Substitutions in an antibody Fv modelled against an IclR-type helix-turn-helix protein

Target, an HTH iclR-type domain-containing protein from Alphaproteobacteria: MSNKQILEHASAYFKSNFPKLEAEAIICFLVFMDLGDGASVGDVARGVGMTEPGCYHFLTQLTGGSGVAAGVGLVSFENAGGGKTLLHMTDLGQSASDAVQQSFG

Starting Fv: VH: QVQLQQSGPELVKPGASVKMSCKASGYTFTGHAIGWVKQRTGQGLEWIGEIFPIVGIAYYNEKFKDKATLTADKSSNTAYMQLSSLTSEDSAVYFCARDSDESYGALAYWGQGTTVTVSS VL: DIELTQSPASLSASVGETVTITCRASGNADIYLAWYQQKQGKSPQLLVYKASNLADGVPSRFSGSGSGTQYSLKINSLQPEDFGSYYCQHGSYQTGLTFGGGTKLEIK

A model of the two together, with the target as the first chain:
Amino acid sequence: MSNKQILEHASAYFKSNFPKLEAEAIICFLVFMDLGDGASVGDVARGVGMTEPGCYHFLTQLTGGSGVAAGVGLVSFENAGGGKTLLHMTDLGQSASDAVQQSFG
Amino acid sequence: QVQLQQSGPELVKPGASVKMSCKASGYTFTGHAIGWVKQRTGQGLEWIGEIFPIVGIAYYNEKFKDKATLTADKSSNTAYMQLSSLTSEDSAVYFCARDSDESYGALAYWGQGTTVTVSS
Amino acid sequence: DIELTQSPASLSASVGETVTITCRASGNADIYLAWYQQKQGKSPQLLVYKASNLADGVPSRFSGSGSGTQYSLKINSLQPEDFGSYYCQHGSYQTGLTFGGGTKLEIK
């Protein structure tokens, strides 16, 4: 399956279920899915081809809770010290990952 | 209503440090970065860097990485910038700014500026 | 990083005239180009984002255009409140943030 087909399928899923997410945030989530739980923001940024500040902008959209504007709650941040931030799947994020992966199978 | 309220003017001596504040209101503080911009009298705008309050991590323009330190306090919705080893080149107005909801990198909201004057 | 060159550096015009300020990028800015107005002693105010979108509250006499490496801000029928400095700015998810050198718009 081509990267274009993967993006198109995932875009349709996220547009239906999380319509406020920007395409770049969806791409960041897909790269995070491929890297796995505990990946760093830096690793995601390199995987997507973004600056780290740009990546944080989109990853913040993927975080959730009442304290984060426009967040959808798919990932959470862990401050690991030394200027390093790690990413974790929430329960909702894992459900989204499972749904996207099952559509390929 | 998004507002960024900056601390008052500073008159400081060469070699000293200064710390200024930018208090945010009208939005969820952890949802956006706070950027900082320098403007010397009669001169253009220079990007210093930005801080992401959600994690307390900052990114700097290379020119300012040894001059400026950006921090944020989530409990008070306040971002800070400290300038070290001050010289006359640091005399300027310093603005904090927040990005647009519609476009990454476009600075839609600005504080009123903090004037720093470095004098012997 | 992308360097921005604004022209002209200064411009004199009368109330009611139409003016155009240009911003040339050293590489493809990919429409991530913003314009700001700054009146003397005040904070900058966002006028245009993504090359051609007017920010909230900006009068329709302002318009932005361009793509690639060439961008323009046009001000139709200048009003007294339009005199001041104008800056273009680029910042994208792939490149750092930078400002143009500015254009001072003065009353003739």

The site centres on the helical residues P53, G54, Y56, H57 and F58, flanked by loops and by strand residues F77 and N79. Initially, CDR-H2 covers P53, Y56 and F77, CDR-H3 meets G54 and H57, and CDR-L3 lies against M50 and T51. H: and L: mark heavy and light chain residues, numbered sequentially along each chain; unprefixed residues are the target's. All structures and binding outcomes are predictions, with no measured affinities behind them. Each step modifies the template, the best design so far.

In the first step, H:Y59F + L:T95S raises predicted affinity and becomes the template. H:F59 gives up the tyrosine's hydrogen bond to E52 but still packs against E52, P53 and Y56, suggesting that the ring matters more than the hydroxyl. L:S95, like the threonine, only grazes T51. Elsewhere, H:F52 reaches H57 and H:I54 reaches T63.

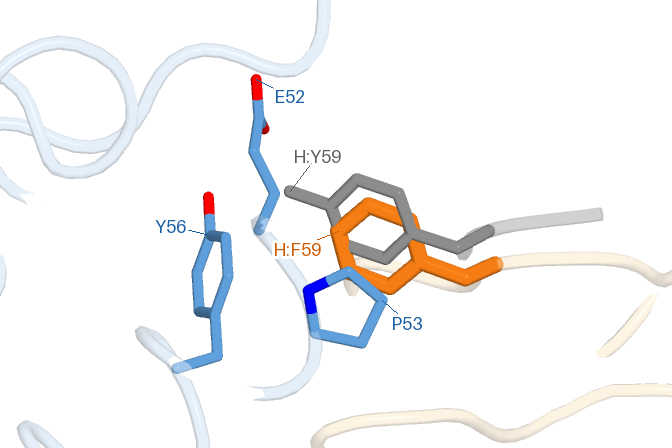
H:Y59F beside E52, P53 and Y56, with the old side chain gray, the new one orange and target residues blue. In every panel, a dashed line is a polar contact in that particular model; some don't hold up in repeat predictions, and the text doesn't count them.

With H:F59V + H:D99R, computed binding goes down sharply. No reliable complex emerges, and the template stays. Valine removes the ring covering P53 and Y56, while arginine puts a long cation where aspartate hydrogen-bonded to H57. Either could be responsible.

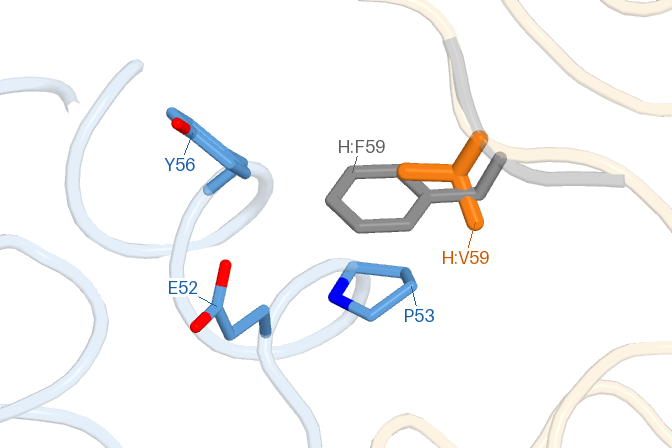
H:F59V with E52, P53 and Y56.

H:E50T + H:I57A comes out behind in the prediction and is dropped. H:A57 keeps Y56 but loses G83, probably because a methyl group is too short. H:T50 loses the glutamate's marginal contact with P53. H:Y104 also loses its hydrogen bond to the G54 backbone, although H:H32 and H:D101 gain contacts.

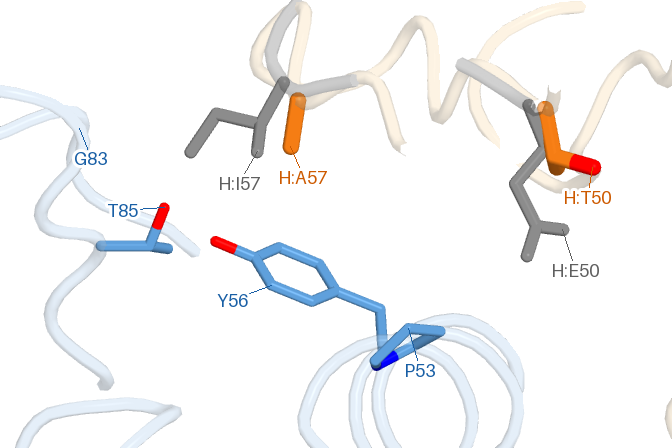
H:E50T + H:I57A with P53, Y56, G83 and T85.

The modelled interaction gets stronger with H:G105F + L:Y93T, and both are kept. Where glycine made no consistent contact, H:F105 packs against G54 and F58, a nonpolar patch suited to an aromatic ring. The smaller L:T93 releases E24 but retains M50, F58 and a backbone hydrogen bond with T51. H:E50 now hydrogen-bonds to H57. The two substitutions may be complementary, one adding bulk near F58 as the other removes it.

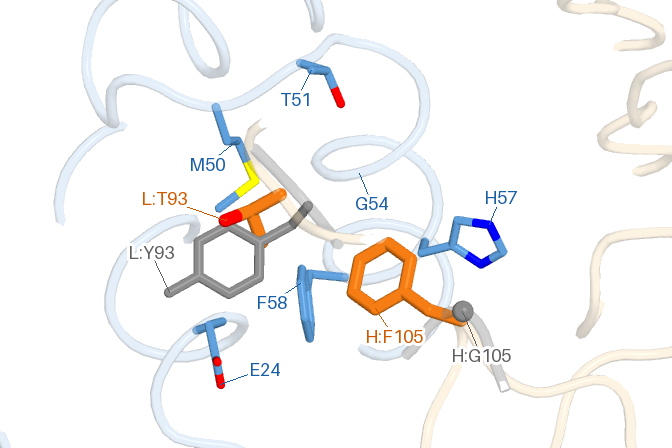
H:G105F + L:Y93T among E24, M50, T51, G54, H57 and F58.

H:F52N + H:I57V is far less likely to bind, by the model, and is discarded. The variant has no dependable placement on the target. Asparagine replaces a ring that lay against P53, Y56 and H57 with a small polar group, and valine shortens the side chain touching Y56 and G83. This step cannot separate their effects.

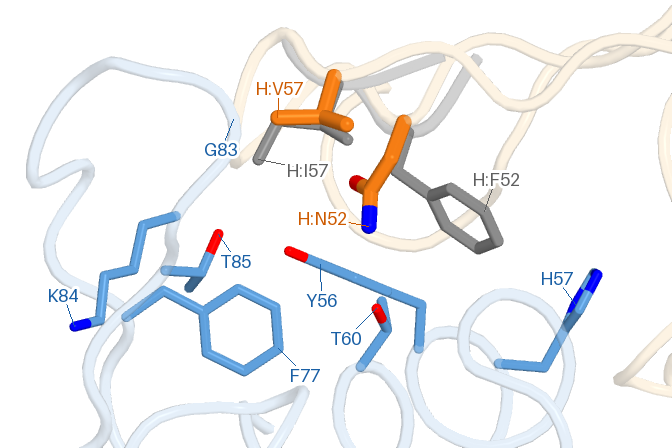
H:F52N + H:I57V laid onto the template's pose, with Y56, H57, T60, F77, G83, K84 and T85.

For H:Y104P alone, predicted affinity is higher, and the template takes the proline. The tyrosine packed against H57, F58 and Q61, whereas proline touches E22 and F58. L:Y32 gains packing on E24, and L:T93 gains another backbone hydrogen bond to T51. A compact, rigid residue may shape CDR-H3 so that the light chain sits better.

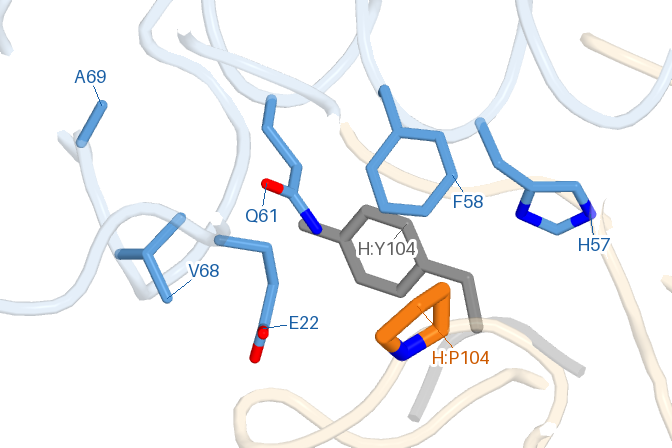
H:Y104P with E22, H57, F58, Q61, V68 and A69.

H:I57T + L:Y32F makes the modelled interaction much weaker and is not retained. The model finds no convincing binding position. Threonine brings a hydroxyl to the nonpolar contact with Y56 and G83, while phenylalanine removes the hydroxyl that bonded to E24. Both are plausible costs.

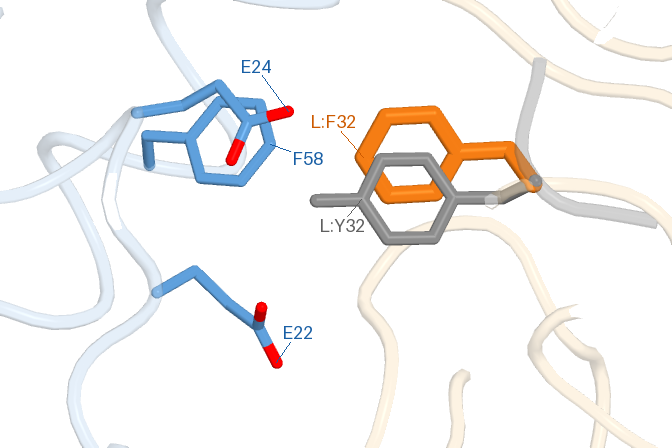
L:Y32F laid onto the template's pose, near E22, E24 and F58.

Computed binding falls steeply with H:F52L + L:Y32W, leaving the template unchanged. Again the complex is too uncertain to show contacts. Leucine lacks the flat face that H:F52 presented to Y56 and H57, and the larger tryptophan may be unable to reproduce the tyrosine's bond to E24.

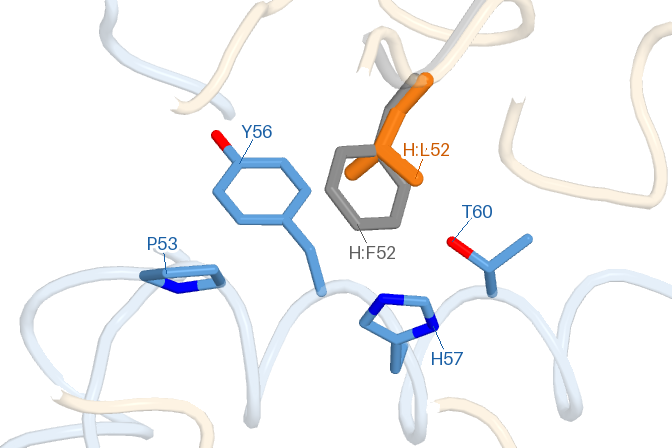
H:F52L laid onto the template's pose, with P53, Y56, H57 and T60.

The single substitution H:F52I comes out far behind in the prediction and is set aside. Isoleucine keeps Y56 but loses H57, and H:I57 loses its own Y56 contact as H:V55 gains one. Hydrophobicity alone appears insufficient here. A need for the aromatic ring would also fit the asparagine and leucine results.

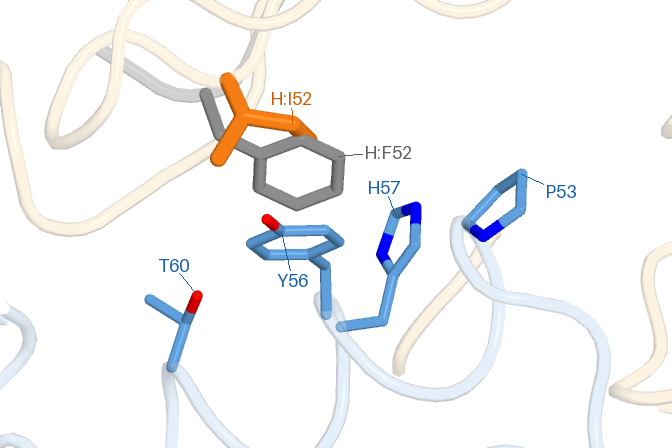
H:F52I with P53, Y56, H57 and T60.

Predicted affinity is much lower for H:H32I + H:E50D, so neither is kept. H:I32 loses the histidine's light contacts with T60 and the G65–G67 loop. The shorter H:D50 still hydrogen-bonds to H57 but no longer packs against it. Despite some new contacts, CDR-H2 loses its backbone bond to N79 and its packing on G83 and E52, which suggests an unfavorable shift.

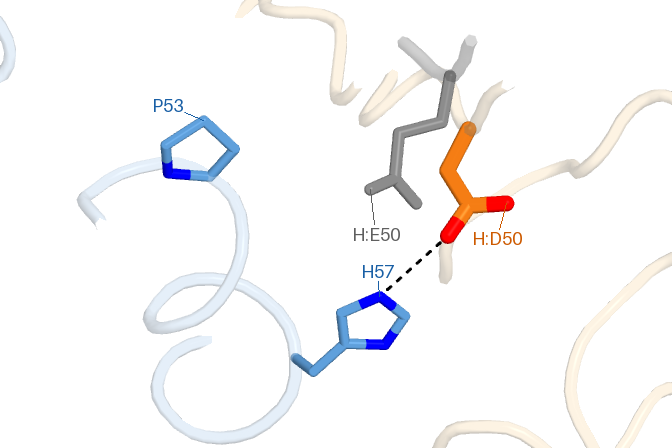
H:E50D beside P53 and H57.

H:I57V + L:Q94R is more likely to bind, by the model, and becomes the template. Valine preserves the contacts with Y56 and G83. Its tolerance here points to H:F52N as the main liability in their earlier pairing. L:R94 loses the glutamine's bond to the G49 backbone and only brushes T51, so direct contacts do not explain the gain. It may come from new hydrogen bonds elsewhere, H:H32 to the G67 backbone and L:Y32 to E22. One backbone bond to T51 also passes from L:T93 to L:S92.

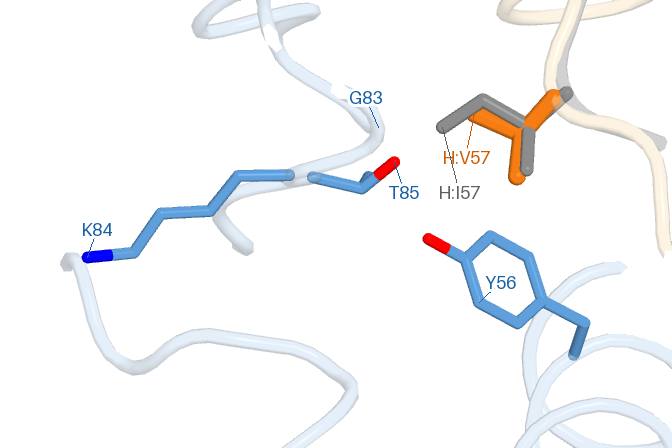
H:I57V with Y56, G83, K84 and T85.

H:P104L weakens the modelled interaction, and proline stays. Leucine leaves E22 and packs against H57, F58 and Q61, as tyrosine once did. The H:H32 bond to G67 and the L:Y32 bond to E22 disappear. Both larger residues trail proline, suggesting that loop shape matters more here than side-chain reach.

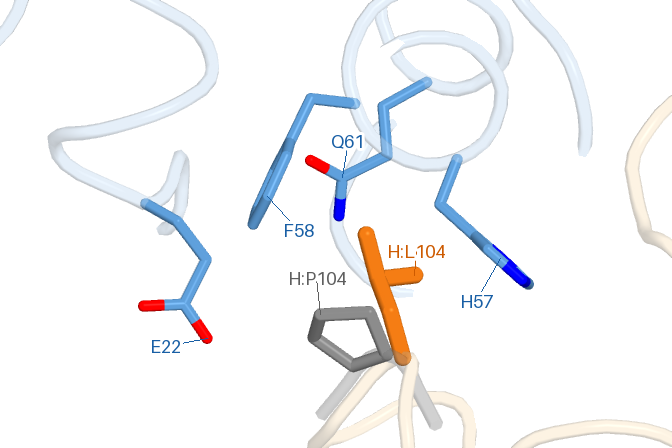
H:P104L with E22, H57, F58 and Q61.

With H:V57I + L:T93Y, which restores two starting residues, computed binding goes down and the template holds. H:I57 touches G83 but not Y56. L:Y93 regains E24 and M50, yet H:H32 loses its bond to G67 and H:D99 its bond to H57. The added bulk may displace the heavy chain.

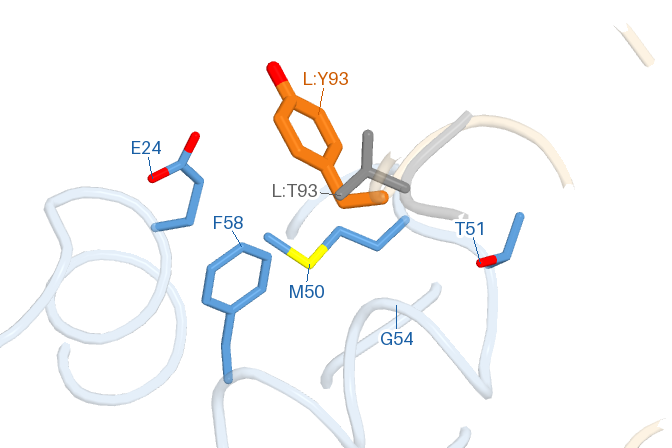
L:T93Y among E24, M50, T51, G54 and F58.

H:G31A + H:V55P is much less likely to bind, by the model, and is not adopted. H:A31 packs against G65, which glycine only skimmed. H:P55 keeps F77 and the backbone bond to N79, trading packing on N79 for Y56 and T85. Contacts with G67, T63 and G83 are lost elsewhere, perhaps because both substitutions restrict the loop backbones.

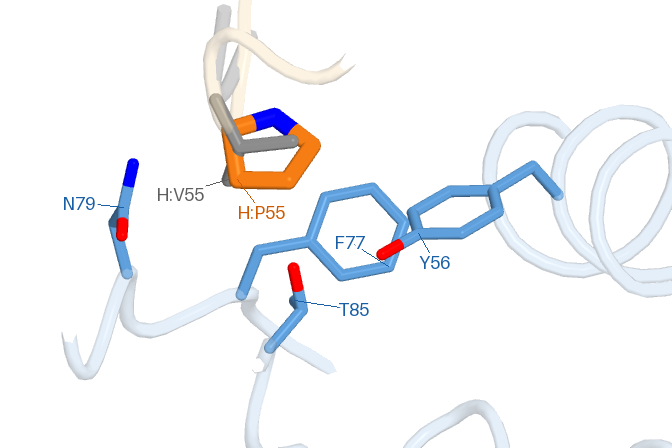
H:V55P with Y56, F77, N79 and T85.

H:T30D + H:F59Y lowers predicted affinity greatly and is also dropped. H:D30, like threonine, has only slight contact with T60, but it adds a charge. H:Y59 recovers the hydrogen bond to E52, while H:V57 loses both Y56 and G83. As in the first step, the design with phenylalanine leads, though neither comparison isolates that position.

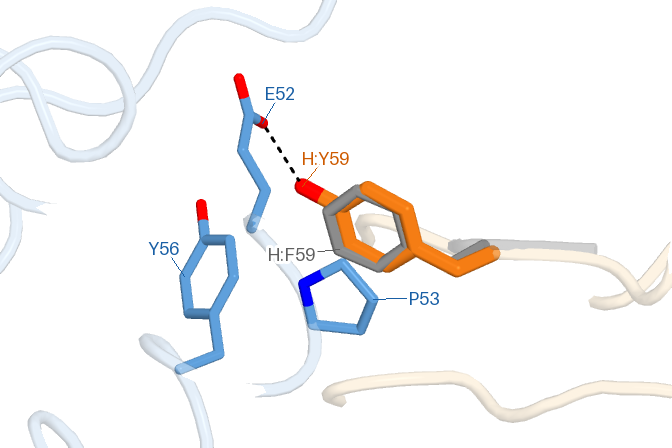
H:F59Y with E52, P53 and Y56.

The best design carries H:I57V + H:Y59F + H:Y104P + H:G105F + L:Y93T + L:Q94R + L:T95S. It comes out far ahead of the start in the prediction, with a confidently modelled interface.

Final Fv: VH: QVQLQQSGPELVKPGASVKMSCKASGYTFTGHAIGWVKQRTGQGLEWIGEIFPIVGVAFYNEKFKDKATLTADKSSNTAYMQLSSLTSEDSAVYFCARDSDESPFALAYWGQGTTVTVSS VL: DIELTQSPASLSASVGETVTITCRASGNADIYLAWYQQKQGKSPQLLVYKASNLADGVPSRFSGSGSGTQYSLKINSLQPEDFGSYYCQHGSTRSGLTFGGGTKLEIK

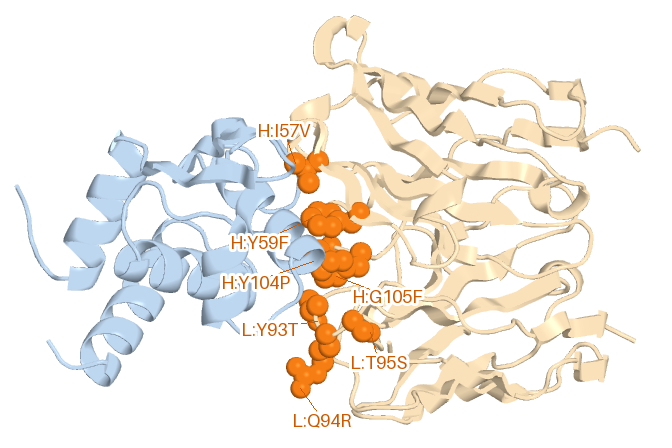
The final complex, with the target pale blue, the binder pale orange and side chains that differ from the start as orange spheres.

For this target, the predictions favor aromatic cover of the P53–F58 helical face: H:F52 on Y56 and H57, H:F59 on P53 and Y56, and H:F105 on G54, H57 and F58. Branched nonpolar side chains at H:I54, H:V55 and H:V57 cover the adjoining F77 and G83 surface. Compact residues suit H:P104 and L:T93, where CDR-L3 binds T51 through its backbone. Polar groups complete the modelled interface, with H:E50 and H:D99 bonding to H57, H:H32 to S66 and G67, L:Y32 to E22 and E24, and L:K50 forming a salt bridge with E22.

The clearest substitutions to avoid, each tested alone, are those replacing the H:F52 ring or H:P104 with a branched aliphatic residue. Paired substitutions also caution against alanine or threonine at H:57, proline at H:55, and disturbing the polar partners of H57, E24 and the G65–G67 loop. An added local contact does not reliably raise predicted affinity when neighboring loops lose theirs.